# Fitting a nanobody to a barstar domain-containing protein

A helical tryptophan, with its broad indole ring, was the most distinctive residue of this binding site. Elsewhere in the site lay a phenylalanine, several histidines, a loop of small residues and a group of aspartates. The target was a barstar (barnase inhibitor) domain-containing protein, possibly just one domain of it, and the binder was a nanobody.

Target sequence: MTGLTRWPGRYTDRHGTEEIVFETDGRELIRTTIRGVAFEGDMMDDLGALGGEPPELPFSFFDGGLCSCLLEWEVPLPVDVAGDGVRPGVLHCALRMGDPAGPGRGPDAQTLSAALRLDGHEYHVVDGPGDLEHALHALQRELPRAARLRACVACAWSDYHPAGSPMMAGLACFRDAKDLYRRVDGKHGPHGIFAVWHAQTELVQETWLCEEFEHRTSDHGYRGPFPYRGSL

Starting nanobody: EVQLQASGGGLVQPGGSLRLSCAASGITSKYTVISWYRQAPGKQREVVATISRKDNTYYQDSVEGRFTISRDMAKNTVYLQMNSLKPEDTAVYFCNALDLRNPTLDYWGQGTQVTVSS

The predicted pose of the binder on its target:
Amino acid sequence: MTGLTRWPGRYTDRHGTEEIVFETDGRELIRTTIRGVAFEGDMMDDLGALGGEPPELPFSFFDGGLCSCLLEWEVPLPVDVAGDGVRPGVLHCALRMGDPAGPGRGPDAQTLSAALRLDGHEYHVVDGPGDLEHALHALQRELPRAARLRACVACAWSDYHPAGSPMMAGLACFRDAKDLYRRVDGKHGPHGIFAVWHAQTELVQETWLCEEFEHRTSDHGYRGPFPYRGSL
Amino acid sequence: EVQLQASGGGLVQPGGSLRLSCAASGITSKYTVISWYRQAPGKQREVVATISRKDNTYYQDSVEGRFTISRDMAKNTVYLQMNSLKPEDTAVYFCNALDLRNPTLDYWGQGTQVTVSS
């Protein structure tokens, strides 16, 4: 079965709020319908209207992507709890995108809030940087020490390109090149992430998960540990 | 067909400035990053700066604070503004387009010479 995953979501702009559904393949496809208009993109901050920008509908765009809005969605996010096994969590994400900042300039703000519901508790990251990498690192720090997120962002075999860390889905999985990837010790040189980028299996969303997941427990790679050491 | 055309090199005194341009056409993938690399005589080619389609940037430590990579989307051109140039910056500079999702799609422009000498 290769069907798309569905995420309950919500769209809000100056004209109101609408309950919507996002469809995704966990990789580079996000789809939704807002006010009868179909949107598609590879991440939440890059949704374009299929068939072009509709001139009669009140949407804001920059470079073909939806802006001047709040996008919310909910994603299953399992958590390993020491002594308790894998617990089902639900991550609520809220991406606020501002207005175009002027001719040829993108939205003047982009912030991401996240809340994890786990075992009757909520853990929050409010108004962080507008990308999943930083939001999920901050969220992991808010969890009890016994609880570890179970997703590709926390995986031993995934990493970012230094310039390729978009809002979401810029995370490369190296599951078919583990020996090569574990030798990565930074950005440059024969053991740098630039040199081994070609060995990736695929790009994945940070909240995705596969059967080969292993918790990231060392400082290898370009990005280092999950969560980051020290203050963000 | 992807085509990359680098220009803007030249001879400049230490402390001077140059702006390199990389005109890029035929790029259809939103996962493509544009990088400037440089190669000094007898040395391996090294990455200098990279910019993504969403304007995320990376700089090599030795140039950070002195070089700025930027993009003009209307002209499909990526720039490298090089300030406070040093003799160590002398090299042939190349622009490169790499598809982060399919990295076998790796394209190189012809180089442009930058020479920093008194």

All structures and binding outcomes described here were predicted by computer, and none was measured. Numbering runs sequentially along each chain and follows no antibody scheme.

At the start, the nanobody's first binding loop, CDR1, met target Asp42 and Leu203. CDR2 lay along target Pro162, Ala163 and Ser165 and reached Lys187, His188 and Phe194, while CDR3 sat around target Trp197. Each mutant was made from the running best and compared with it. Swapped residues always belong to the nanobody, and the partners they touch belong to the target.

## p.Thr50Ile + p.Pro103Lys

Thr50 in CDR2 rested against target Ala163, and Pro103 in CDR3 against His198 and Gln200. Swapping both was computed to be unfavorable, so the starting design remained the running best. The mutant could not be placed reliably on the target, which left no contacts to explain the result.

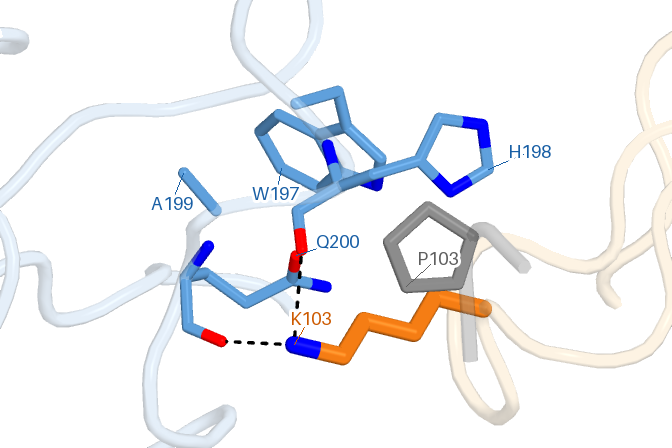
The p.Pro103Lys swap near target Trp197, His198 and Gln200, with the old side chain in gray, the new one in orange and target residues in blue. Dashes in these pictures mark polar contacts in a single prediction; the discussion ignores those that don't recur across predictions.

## p.Tyr31Arg + p.Lys54Arg

Tyr31 in CDR1 hydrogen-bonded to target Asp42 and touched Leu203, while Lys54 in CDR2 only grazed Asp45 and Asp46. This mutant came out far ahead in the prediction and became the running best.

Arg31 formed salt bridges with Asp42 and Asp46 and leaned on Met43. Arg54 paired with Asp45 and Asp46 and hydrogen-bonded to the Asp45 backbone. Arginine suits such an acidic surface, but removing the tyrosine ring may have mattered as much as adding salt bridges, and neither swap was tested alone.

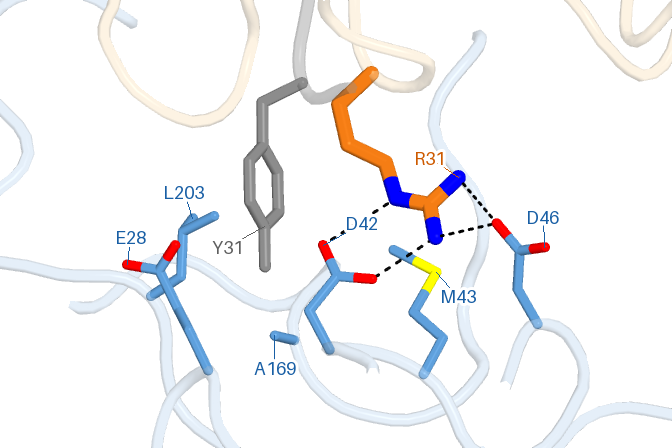
The p.Tyr31Arg swap among target Asp42, Met43, Asp46 and Leu203.

## p.Leu100Met + p.Pro103Tyr

In CDR3, Leu100 nestled against target His161 and Trp197, its backbone hydrogen-bonding to Trp197 and Gln200. Pro103 touched Trp197, His198 and Gln200. The pair was predicted to be strongly deleterious and was discarded. No dependable binding arrangement emerged. Proline restrains a backbone, so the loop may have lost its shape, although either swap could have been responsible.

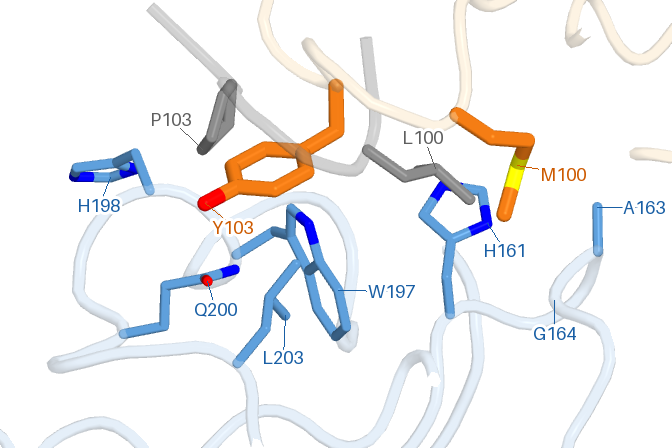
The p.Leu100Met + p.Pro103Tyr swaps beside target His161, Trp197, His198 and Gln200.

## p.Lys30Arg + p.Tyr58Asp

Lys30 in CDR1 made a salt bridge to target Asp46 and a hydrogen bond to the Asp63 backbone. Tyr58 in CDR2 lay against Pro162, Lys187 and Phe194 and hydrogen-bonded to His188. Together the swaps were predicted to strengthen binding, and both were carried forward.

Arg30 kept the lysine's polar contacts, while Asp58 kept the tyrosine's partners and added a salt bridge to Lys187. Nanobody Met73 also came against target Asp63. The new charge pair is a plausible cause, though its contribution was not isolated.

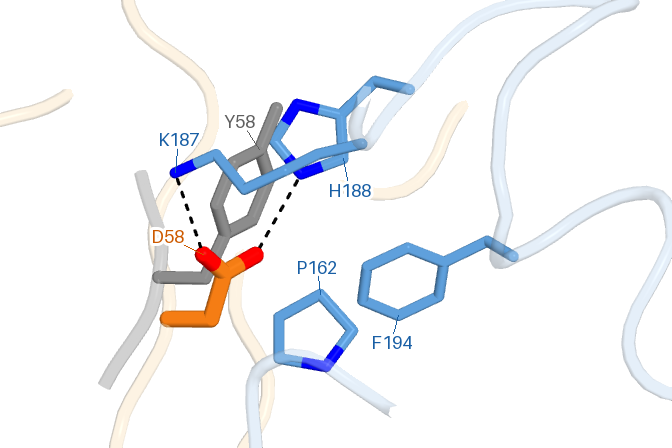
The p.Tyr58Asp swap with target Pro162, Lys187, His188 and Phe194.

## p.Ser52Leu

Ser52 in CDR2 made only glancing contact with target Ala163. Leucine came out behind in the prediction, and serine stayed. The larger side chain reached Pro166, but nanobody Thr50 lost target Phe194, and nanobody Arg54 lost its salt bridge to Asp45. The added bulk probably shifted the loop at its neighbors' expense.

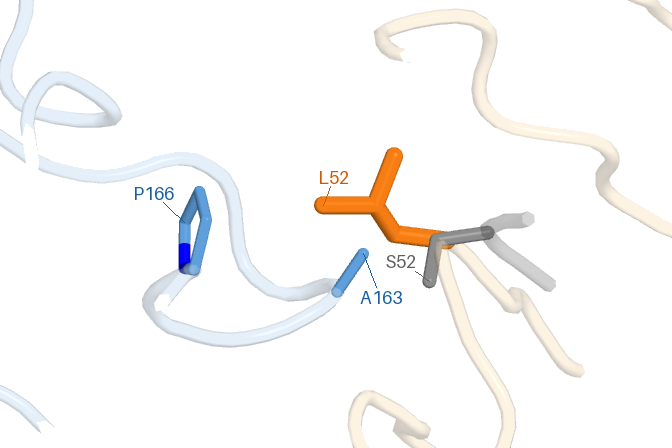
The p.Ser52Leu swap next to target Ala163 and Pro166.

## p.Arg54Asp + p.Leu100Ile

Arg54 paired with target Asp45 and Asp46, and Leu100 sat against His161 and Trp197. The combination was computed to be highly unfavorable and was dropped.

Asp54 hydrogen-bonded to Ser165 in place of those salt bridges. Ile100 still touched both rings but lost the backbone hydrogen bonds to Trp197 and Gln200. Charge repulsion at position 54, branching close to the backbone at position 100, or both could account for the loss.

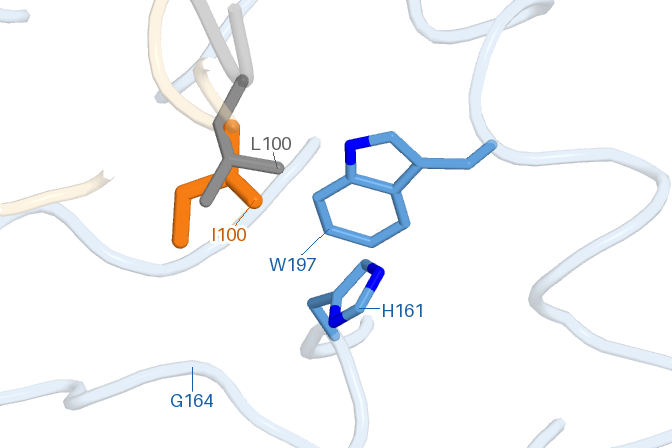
The p.Leu100Ile swap beside target His161, Gly164 and Trp197.

## p.Ser52Asp

Ser52, which just brushed target Ala163, was next exchanged for aspartate. This was predicted to weaken binding greatly, leaving the running best unchanged. Asp52 gained a hydrogen bond to the Ser165 backbone, but nanobody Thr50, Arg54 and Asn56 lost their packing against Phe194, Asp45 and Ala163, respectively. As with leucine, a larger residue seemed to unsettle CDR2, and stripping water from a charge may have added to the cost.

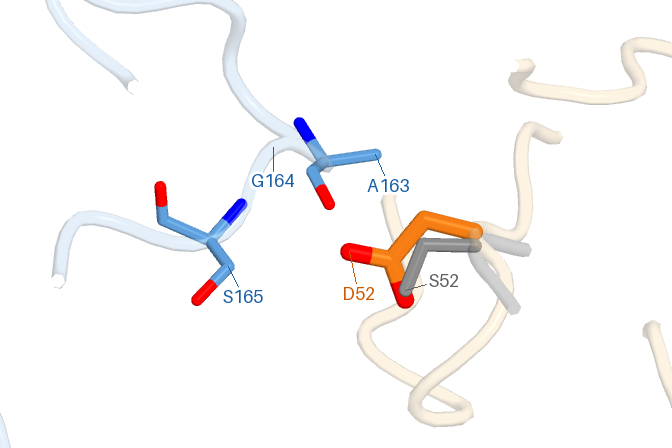
The p.Ser52Asp swap along target Ala163, Gly164 and Ser165.

## p.Arg54Met + p.Leu98Arg

Arg54 held its salt bridges to target Asp45 and Asp46, whereas Leu98 in CDR3 scarcely reached Trp197 and His198. The mutant was predicted to be deleterious and was not kept. Met54 rested on Asp46 with no charge to offer, and Arg98 hydrogen-bonded to the Phe194 backbone. Losing a positive charge by the aspartates may have hurt, as may placing one by the aromatic residues.

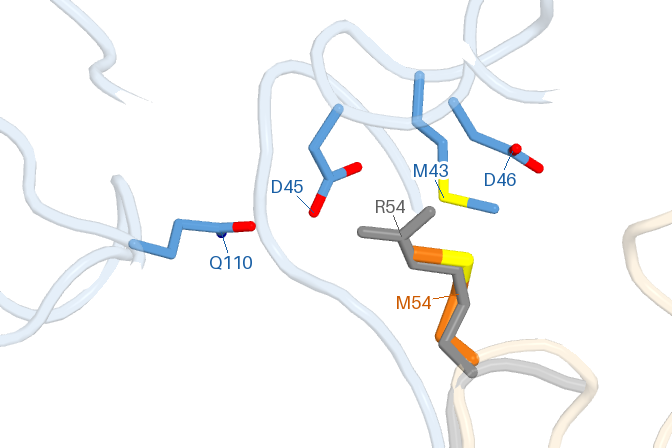
The p.Arg54Met swap near target Asp45, Asp46 and Gln110.

## p.Asn56Ile

Asn56 in CDR2 touched target Ala163 and hydrogen-bonded to the Gly164 backbone. Isoleucine was predicted to be beneficial and joined the running best.

Ile56 gave up the hydrogen bond and lay against both Ala163 and Ser165, while nanobody Arg31 gained contact with target Ala169. Small residues leave a loop open to close approach, and covering this one with a nonpolar side chain was apparently worth more than a bond that water could also supply.

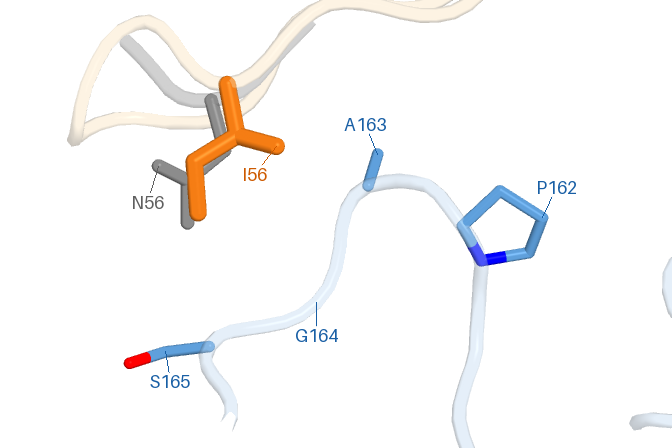
The p.Asn56Ile swap against target Ala163, Gly164 and Ser165.

## p.Arg31Gly + p.Leu100Arg

Arg31 now engaged target Asp42, Met43 and Ala169, and Leu100 still lay against His161 and Trp197. The prediction put this mutant far behind, and it was set aside. Its position on the target was too uncertain for contacts to be read. One possibility is that a long, charged side chain fitted poorly into the leucine's place.

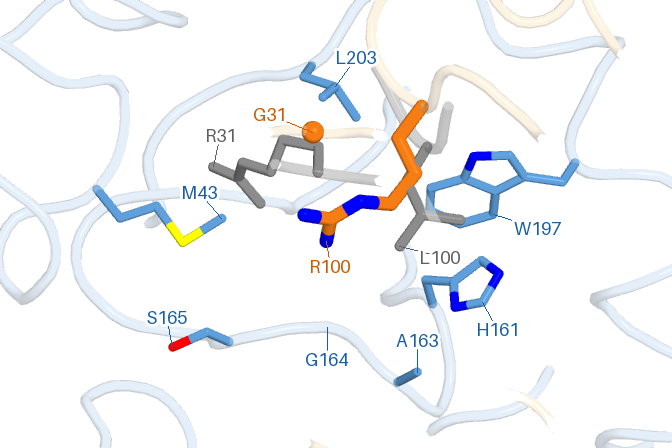
The p.Arg31Gly + p.Leu100Arg swaps with target Met43, His161 and Trp197.

## p.Thr50Ile

This time Thr50, in contact with target Ala163 and Phe194, was swapped alone. The change was computed to be strongly unfavorable, so threonine remained. Ile50 kept both partners and added His161, but nanobody Asp58 lost its hydrogen bond to His188 and its contact with Phe194. A slightly larger residue appeared to gain a local contact by displacing a more useful neighbor.

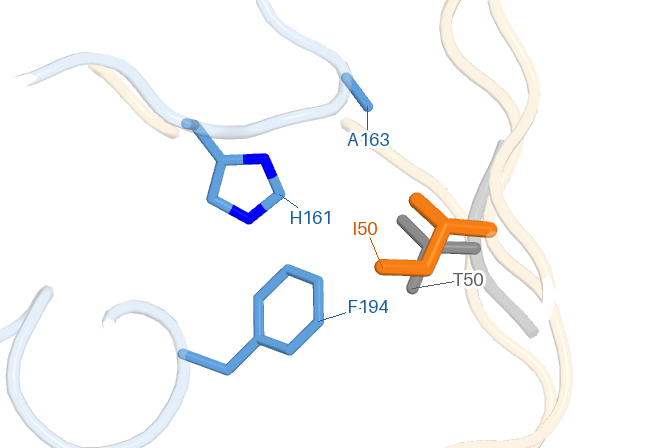
The p.Thr50Ile swap among target His161, Ala163 and Phe194.

## p.Arg30Tyr

Arg30 formed salt bridges with target Asp46 and Asp63 and hydrogen-bonded to the Asp63 backbone. Tyrosine was predicted to weaken binding sharply and was rejected. The ring only skimmed the two aspartates. Since this was a lone swap, it gave good reason to infer that the position favors a long, positively charged side chain.

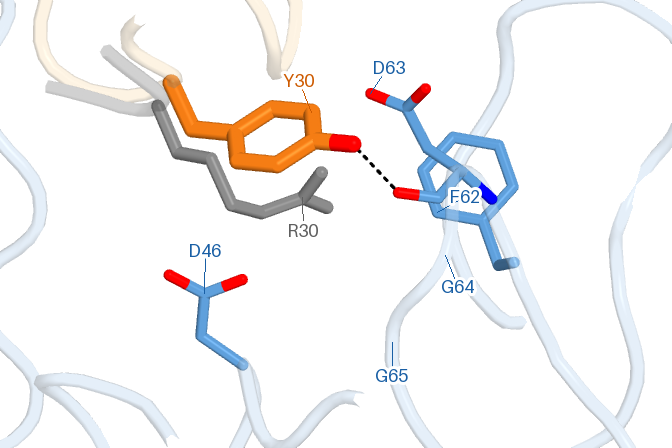
The p.Arg30Tyr swap near target Asp46, Phe62 and Asp63.

## p.Ile56Gly

Ile56 covered target Ala163 and Ser165. With glycine there, the design came out behind in the prediction, and isoleucine was retained. Gly56 hardly reached Ala163, and new contacts between nanobody Arg53 and target Asp63 evidently did not compensate. Both comparisons at position 56 thus suggested a benefit from nonpolar packing, although glycine may also have loosened the loop.

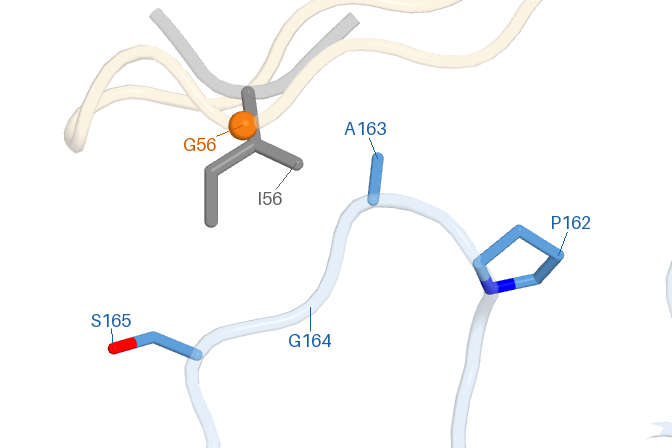
The p.Ile56Gly swap along target Pro162, Ala163 and Ser165.

## p.Val33Ile + p.Asp58Trp

Val33 in CDR1 lightly touched target His161 and Ala163. Asp58 paired with Lys187, hydrogen-bonded to His188 and contacted Pro162 and Phe194. These swaps were predicted to be highly deleterious, and neither was kept.

Ile33 packed more closely and Trp58 touched the aspartate's partners, but the salt bridge and hydrogen bond disappeared. Nanobody Thr50 also lost Phe194, and nanobody Leu100 lost its backbone bond to Trp197. Extra bulk at one or both positions probably disturbed these more specific interactions.

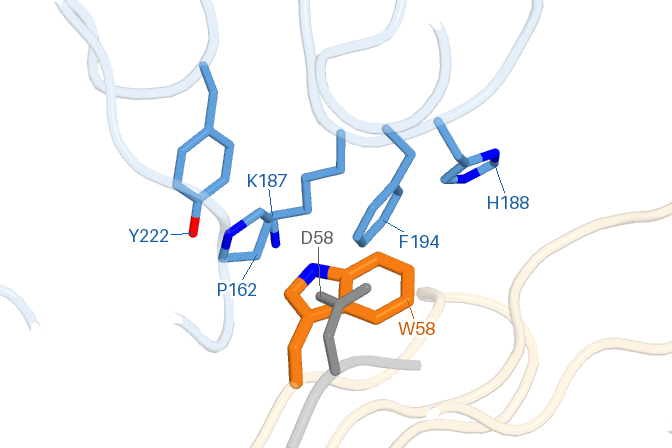
The p.Asp58Trp swap beside target Lys187, His188 and Phe194.

## p.Arg101Ile

Arg101 in CDR3 made a salt bridge to target Asp42, hydrogen-bonded to the Arg27 backbone and lay against Glu28 and Leu203. The swap was predicted to be neutral, and the running best kept arginine. Ile101 touched Glu28 and Asp42 without polar bonds, and nanobody Arg31 lost Ala169. The contacts do not explain why these losses cost so little.

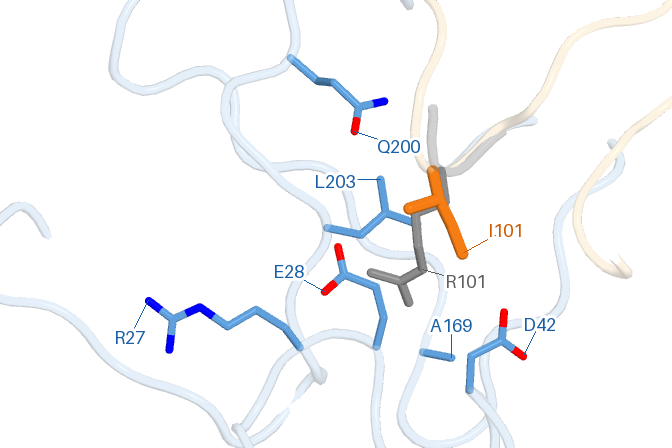
The p.Arg101Ile swap with target Arg27, Glu28, Asp42 and Leu203.

## p.Arg31Gly + p.Arg54Lys

Arg31 paired with target Asp42 and contacted Met43 and Ala169, while Arg54 by now only grazed Asp45, Asp46 and Gln110. The mutant came out about level in the prediction and did not replace the running best.

Gly31 had no steady partner, Lys54 hydrogen-bonded to the Asp45 backbone, and nanobody Arg101 settled against target Asp42. Arg31 was therefore dispensable in this setting. The earlier gain at these positions may have owed much to removing tyrosine, and p.Leu100Arg became the likelier cause of the setback in the other glycine-31 mutant.

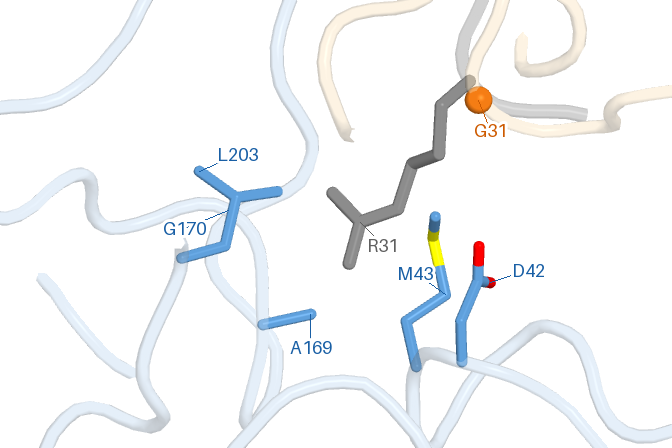
The p.Arg31Gly swap near target Asp42, Met43 and Ala169.

## p.Ser35Gly + p.Leu100Pro

Ser35 in CDR1 lay at the fringe of target Phe194. Leu100 contacted His161 and Trp197, with backbone bonds to Trp197 and Gln200. Computed to be very unfavorable, the pair was discarded, and no trustworthy model of its complex emerged. Proline lacks a backbone amide hydrogen and restricts loop geometry, so it may have disrupted the fit at position 100, but the glycine could also have contributed.

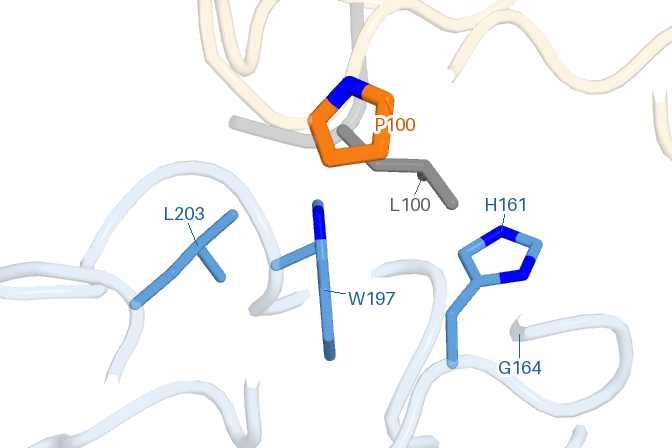
The p.Leu100Pro swap beside target His161, Trp197 and Leu203.

## The final design and what the target wants

The overall best carried p.Lys30Arg + p.Tyr31Arg + p.Lys54Arg + p.Asn56Ile + p.Tyr58Asp. It came out far ahead of the start in the prediction, with a confidently modelled interface.

Final nanobody: EVQLQASGGGLVQPGGSLRLSCAASGITSRRTVISWYRQAPGKQREVVATISRRDITDYQDSVEGRFTISRDMAKNTVYLQMNSLKPEDTAVYFCNALDLRNPTLDYWGQGTQVTVSS

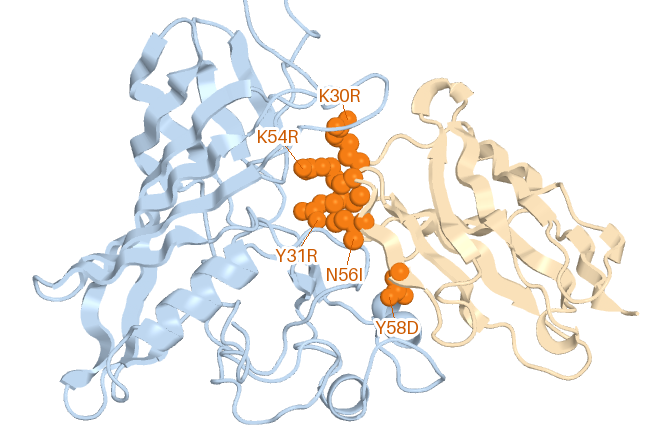
The final complex, with the target in pale blue, the nanobody in pale orange and side chains that differ from the start as orange spheres.

The predictions favored matching the target's local charge. Nanobody position 30 was best served by a positive side chain facing target Asp46 and Asp63, and position 58 by aspartate beside target Lys187 and His188, though the latter evidence came from paired swaps. Arginine or lysine appeared acceptable at position 54. Positions 31 and 101 were more forgiving than their salt bridges suggested.

Along the target's loop around Ala163, the predictions favored a nonpolar isoleucine at nanobody position 56, with small, polar Thr50 and Ser52. Beside target Trp197, they favored keeping nanobody Leu100, with its backbone hydrogen bonds, and Pro103. Every mutant that altered either fell behind, although each contained a second swap.

The changes to avoid, by these predictions, were larger side chains at 50 and 52, loss of the positive charge at 30 and loss of the side chain at 56. Less certainly, they also argued against tyrosine at 31, an acidic or neutral residue at 54 and a bulky aromatic ring at 58.